Biochemist: The target is a bacterial bacteriocin-protection protein: MNPMFFASPAELRAWLESHHADASELWVGYYKKGTGRPSLTWPESVDEALCFGWIDGVRKRIDDQSYTIRFTPRRPGSIWSSVNIARVEELTGQGRMRPAGLKAFDGRSEEKSSVYAYEQKETAVLTAEYEAMFRARPGAWAYFQAQPPGYRKTAVWWVLSAKKEETRLRRLMQLIEDSAACCRMPQLTWEKKRQPDS

The starting minibinder is: MKYRIYDPESLLQELKYFLYELGDPDYEVEEAEKEEDGTVYDLTIDLSKTPAEDLSPGFEEDFEEFISSLKNGNAEEIQ

Computed backbone of the complex, before any changes:
Amino acid sequence: MNPMFFASPAELRAWLESHHADASELWVGYYKKGTGRPSLTWPESVDEALCFGWIDGVRKRIDDQSYTIRFTPRRPGSIWSSVNIARVEELTGQGRMRPAGLKAFDGRSEEKSSVYAYEQKETAVLTAEYEAMFRARPGAWAYFQAQPPGYRKTAVWWVLSAKKEETRLRRLMQLIEDSAACCRMPQLTWEKKRQPDS
Amino acid sequence: MKYRIYDPESLLQELKYFLYELGDPDYEVEEAEKEEDGTVYDLTIDLSKTPAEDLSPGFEEDFEEFISSLKNGNAEEIQ
Repeated sequence: MNPMFFASPAELRAWLESHHADASELWVGYYKKGTGRPSLTWPESVDEALCFGWIDGVRKRIDDQSYTIRFTPRRPGSIWSSVNIARVEELTGQGRMRPAGLKAFDGRSEEKSSVYAYEQKETAVLTAEYEAMFRARPGAWAYFQAQPPGYRKTAVWWVLSAKKEETRLRRLMQLIEDSAACCRMPQLTWEKKRQPDS
Repeated sequence: MKYRIYDPESLLQELKYFLYELGDPDYEVEEAEKEEDGTVYDLTIDLSKTPAEDLSPGFEEDFEEFISSLKNGNAEEIQ
């Protein structure tokens, strides 16, 4: 692990322009906000990575003032978050996307045509068909829509992450039934409290 | 604190956005294993070293709710 620090998004972009096609990883260095040191920010680095079809992953501490995050090329056919899809749309409108990033994004769409319809509308929302089924139970729908965004996104993701449609429908029906009972799904909530110090 | 997170492709980055927006506390994320459908990460976080004034109001409640929303399907507290 050899972290590289970039003074600006433009410097990271220049690295990606030169190396995105033949490098297997980049460890990006960051200084924490409170240090007062100039630094590329993590959201800026994600935007540049998206332009070239790269994604961040592991994060490691360097010292009290700095940390590093590993970026790698996205795998073909990877599933994209609604946040990343929204960022790609923004970057496209700004003319910032590069062919490699667009190819990675299009590979998502080609492999998952039914998921494509889902991805076009998703920041953790159901497909039109599944939403209609949920809305057919108005009390359940109202309860679910009142839950915090984090819970709603996790529940929708849990339903849609199943590979088989039978499983997706079973998960959807369970979510609907629990919502009709005005309860969050137990498997998507934790009842444990923070553990005592060792 | 330690958590094991199953990330089919989006949860780790959303967790990072959440932590960044709410004070960017000290944390580490390591890859525990790769599976066909996603990656398992180990998250180590220490909120005691972040000054309370750097954390958004209600951070502890929001963090517990966020982590709890990941459990049973995507997150588990570990030692």

Structural biologist: Every structure and binding outcome here comes from computation, not from measurement.

Biochemist: What does M1W/K71E/N74Y do to the binder?

Structural biologist: Predicted binding is reduced, so the start remains the working design. The binder repositions, Y74 loses the asparagine's faint contact with target W157, E71 grazes that ring instead, and position 1 stays unengaged. No single culprit emerges.

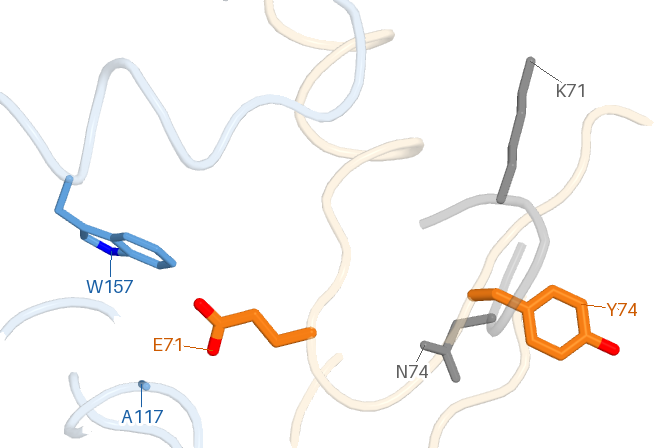
K71E and N74Y near target A117 and W157, with old side chains gray, new ones orange and target residues blue. Only one of the repeated predictions is pictured each time, with dashes for its possible hydrogen bonds; a bond that most other predictions lack is treated as absent in the text.

Biochemist: And L12F/E14D/Q79R?

Structural biologist: Predicted binding is unchanged, and the edits are dropped. F12 meets target G57 more lightly than leucine does, while the shorter D14 only brushes target V83. Position 79 makes no lasting contact. Binder E31 gains a salt bridge to target R70, possibly offsetting K16's lost hydrogen bond to target G57.

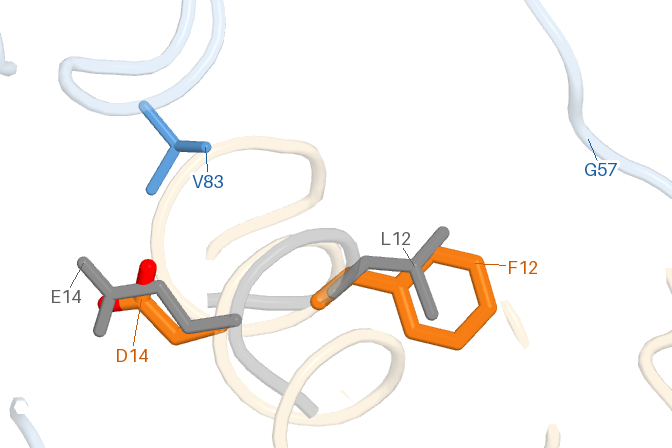
E14D and L12F beside target G57 and V83.

Biochemist: How does E65I/K71R fare?

Structural biologist: It comes out behind in the prediction. The binder shifts, and I65 rests against target T154 where glutamate had no stable partner. Position 71 stays unengaged, so the contacts leave the decline unexplained.

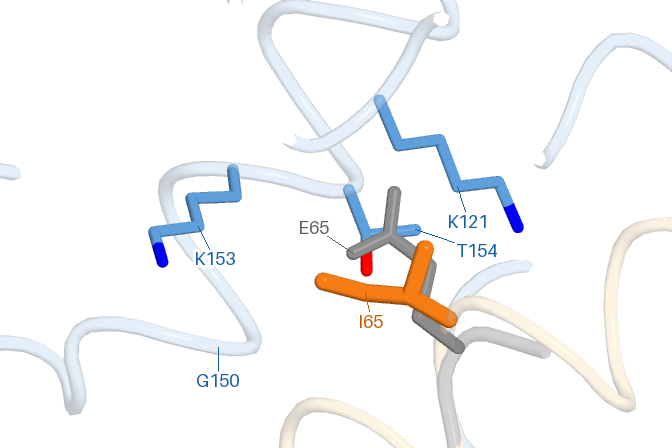
E65I with target K121, G150, K153 and T154.

Biochemist: What about E21F/L22Q/K34E?

Structural biologist: This variant is expected to enhance affinity and becomes the working design. K34E removes a positive charge from beside target R75, plausibly relieving repulsion. F21 lightly touches target P43 and K193, which glutamate did not, while position 22 remains unengaged. Binder E31 also settles against target V58. The credit cannot be divided among the edits.

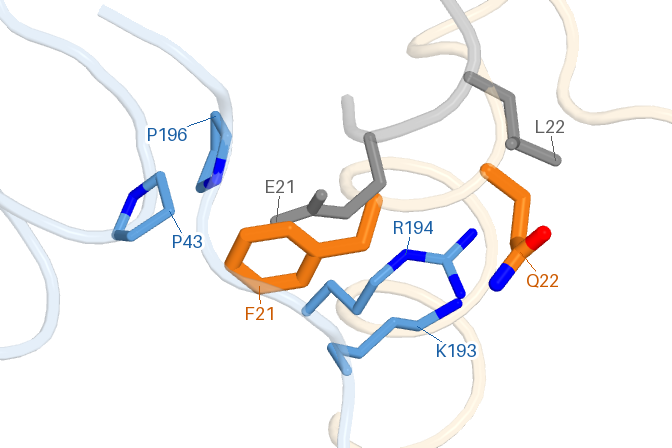
E21F and L22Q near target P43, K193, R194 and P196.

Biochemist: What happens with L12S/Y17L/E30S?

Structural biologist: The predicted effect is strongly negative, and no reliable bound arrangement emerges. In the working design, L12 lies against target G57, Y17 nestles among target W42, V83 and W190, and E30 has no partner. Shrinking both nonpolar contact residues may remove too much buried surface.

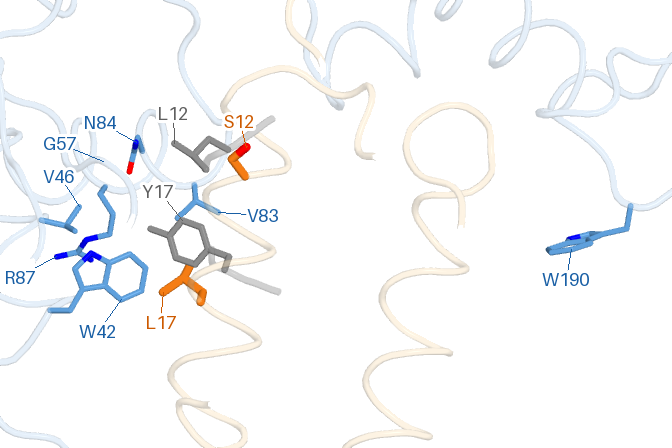
Y17L and L12S with target W42, G57, V83 and W190.

Biochemist: And D26T/K49E?

Structural biologist: The prediction is level, so the working design stands. T26 gives up aspartate's salt bridge to target K32, and E49 loses a marginal contact with target D64. Neither pairing appears essential.

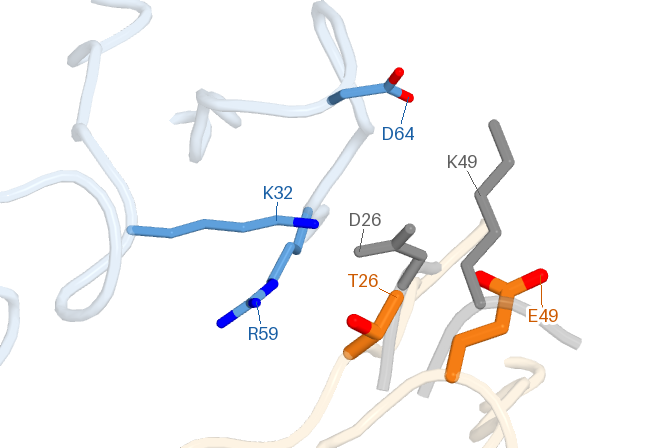
D26T and K49E near target K32, R59 and D64.

Biochemist: What comes of S10Y/V29T?

Structural biologist: Predicted binding holds steady, and neither edit is kept. Position 10 trades contact with target S81 for I79. T29, branched like valine, preserves the contact with target V58 and the backbone pairing with R59, adding a hydrogen bond to that backbone without net benefit.

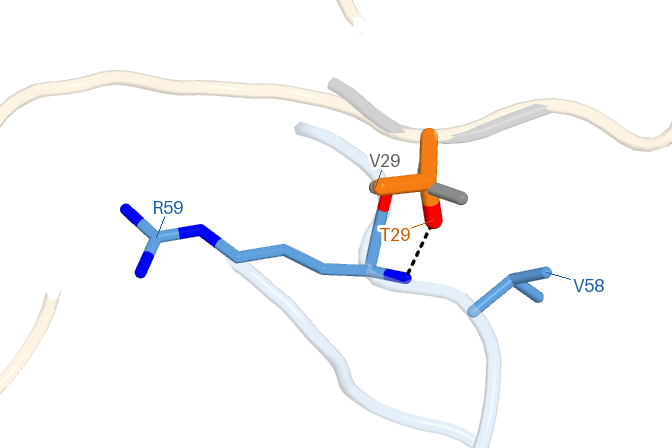
V29T against target V58 and R59.

Biochemist: How about S69K/N74T?

Structural biologist: The computed effect is neutral, so we keep the working design. Neither position holds the target before or after. As the binder moves, its Y41 gains contact with target V58 while L12 leaves target G57.

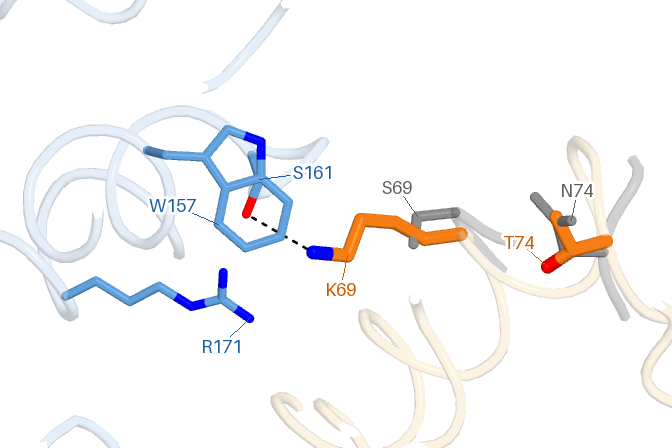
S69K and N74T near target W157, S161 and R171.

Biochemist: And G73A/N74Q?

Structural biologist: No change in affinity is expected, and these are left out too. Both loop positions stay clear of the target, although binder K71 now reaches target Y116.

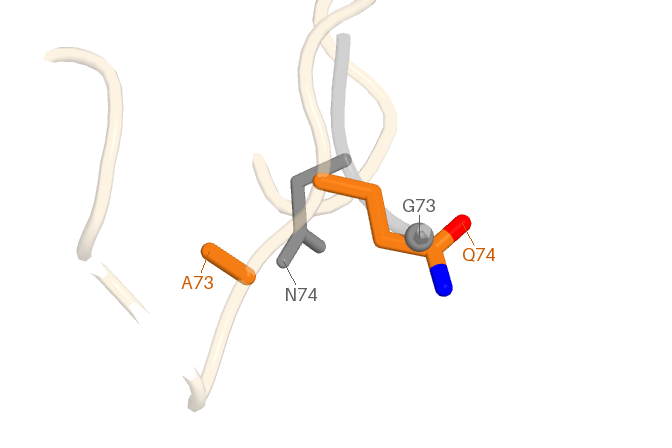
N74Q and G73A, with no target residue near enough to draw.

Biochemist: What does Q13H/Y20E/E30L do?

Structural biologist: It is computed to be unfavorable. H13 retains glutamine's hydrogen bonds to target D56 and N84, and L30 newly meets target K60. E20 forms a salt bridge with target K33 but abandons tyrosine's contact with W42, while binder V29 loses side-chain packing against target V58 and R59. The lost packing may outweigh the gains.

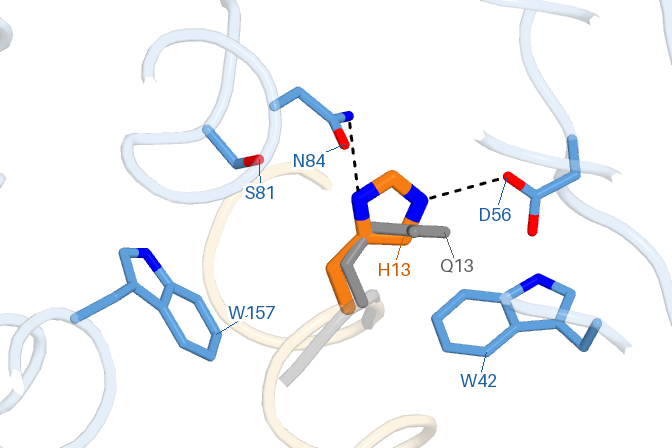
Q13H among target W42, D56, S81 and N84.

Biochemist: And Y20V/F21L/N74Y?

Structural biologist: Predicted binding is sharply reduced. Tyrosine at 20 spans target W42 and P43, whereas valine reaches only W42. L21 moves from the vicinity of target P43 to Q187, and the previously unengaged position 74 meets target Y116. Losing aromatic coverage around target P43 could be costly, though N74Y also appears in an earlier variant predicted to bind less well.

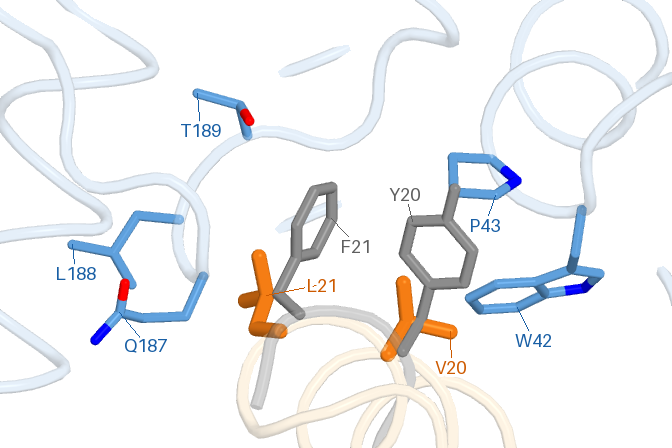
F21L and Y20V near target W42, P43 and Q187.

Biochemist: Where does E9G/L12F/Y20H land?

Structural biologist: Behind the working design in the prediction. H20 still covers target W42 and P43, F12 loosens the contact with target G57, and G9 keeps a faint touch on target I79 but loses S78. L12F was tolerated in other company, so suspicion falls on the smaller ring at 20 or on glycine destabilizing the first helix.

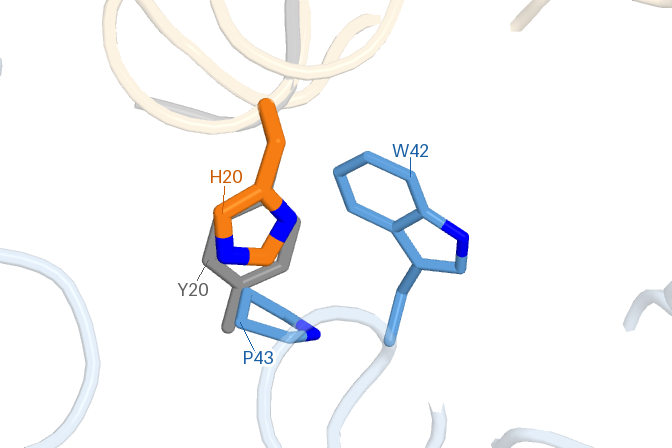
Y20H against target W42 and P43.

Biochemist: What about F21W/P25F/E34I?

Structural biologist: Predicted binding is about the same, so nothing carries forward. W21 leans on target K192 instead of grazing P43 and K193, and F25's backbone hydrogen-bonds to target R59, which proline only skimmed. I34, like glutamate, is unengaged, suggesting that position need not be acidic.

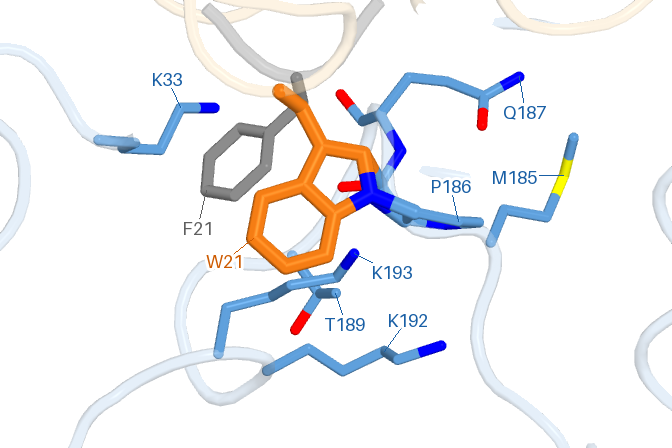
F21W near target P186, Q187, K192 and K193.

Biochemist: And V29P/E36D?

Structural biologist: This pair is expected to reduce affinity. Valine's packing against target V58 and its backbone pairing with R59 both disappear, while D36 gains only a slight contact with target R70. Proline lacks the amide hydrogen used in strand pairing, which probably explains why threonine is tolerated here and proline apparently is not.

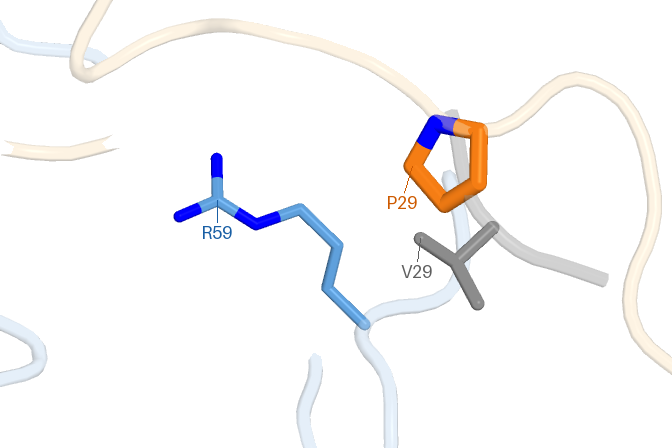
V29P beside target R59.

Biochemist: How does E28R/S69W turn out?

Structural biologist: The predicted effect is negative. R28 loses glutamate's hydrogen bond to the backbone of target R61 and merely grazes R59. A positive charge may be unwelcome near those arginines. W69 finds target Q187, which serine did not, but its contribution cannot be separated.

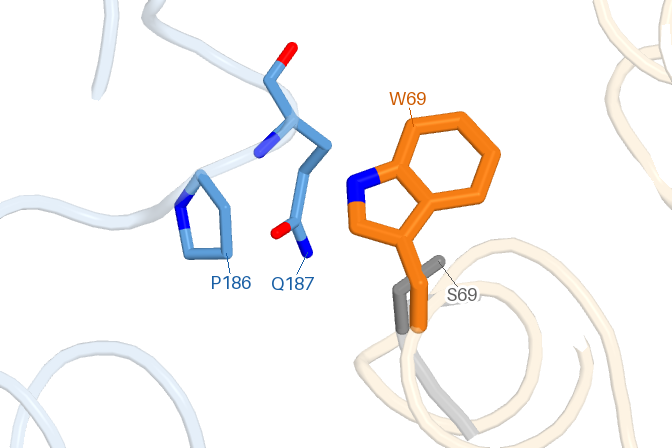
S69W near target P186 and Q187.

Biochemist: What about P8G/G38K?

Structural biologist: It comes out far ahead in the prediction and becomes the working design. Position 8 remains unengaged, and K38 makes only light new contact with target R75 and I79. As the binder resettles, S10 hydrogen-bonds to the backbone of target S81, Q13 presses against target N84, and Y20's backbone bonds to target K33. The benefit may be indirect, perhaps from glycine freeing the start of the first helix, but neither edit is isolated.

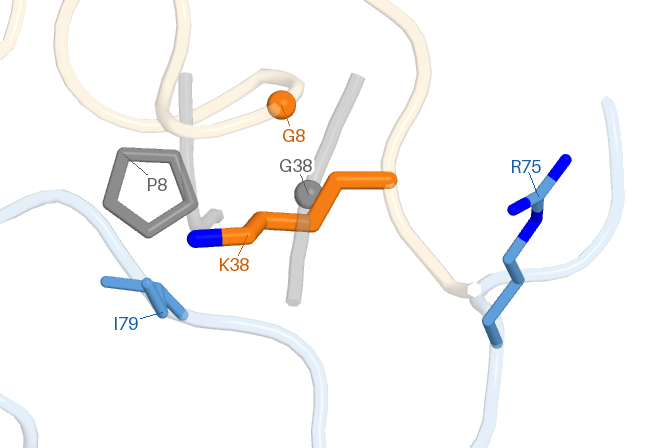
G38K and P8G, with target R75 and I79.

Biochemist: And K16H/Y20E/Y41M?

Structural biologist: That is computed to be highly unfavorable. H16 keeps lysine's contacts with target W42 and G57 but loses the salt bridge to D56, as suits a shorter, mostly neutral side chain. E20 retains target W42 while losing K33 and P43, and position 41 moves from target G57 to V58. The losses at 16 and 20 plausibly add up.

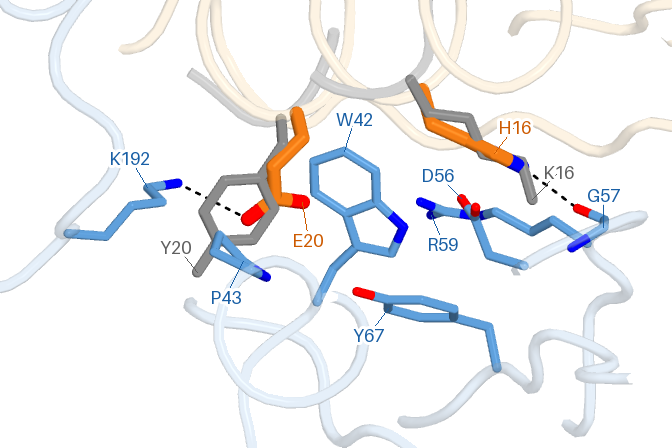
Y20E and K16H near target W42, P43, D56 and G57.

Biochemist: Which design is best overall?

Structural biologist: The one carrying P8G/E21F/L22Q/K34E/G38K, with a confidently modelled interface and far better predicted binding than the start: MKYRIYDGESLLQELKYFLYFQGDPDYEVEEAEEEEDKTVYDLTIDLSKTPAEDLSPGFEEDFEEFISSLKNGNAEEIQ

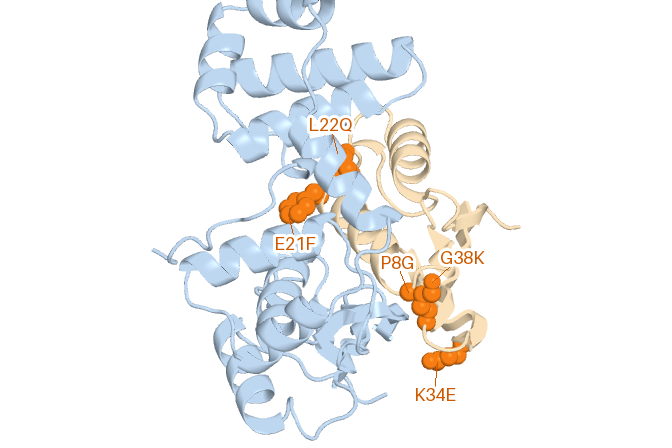
The final complex, with the target pale blue, the binder pale orange and changed side chains as orange spheres.

Biochemist: What does this target want from a binder?

Structural biologist: The predictions favor a first helix with tyrosines at 17 and 20 covering target W42, V83 and P43, a nonpolar residue at 12 beside target G57, hydrogen bonding from 13 to target D56 and N84, and lysine at 16 pairing with target D56. Alongside it, they favor a strand with valine or threonine at 29 pairing with the backbone of target R59, and glutamate retained at 28. Glycine at 8 and lysine at 38 are favored as a pair.

In the final model, binder F21 and Q22 meet target Q187, and E34 pairs with target R75. The second helix sets E61 and D62 against target R170, and F66 and L70 against target W157, though no variant probes those positions.

Since the edits come in groups, the cautions are inferences. The predictions argue against shrinking 12 and 17 together, replacing Y20, putting proline at 29, and placing positive charge at 28 or 34, near the target's arginines.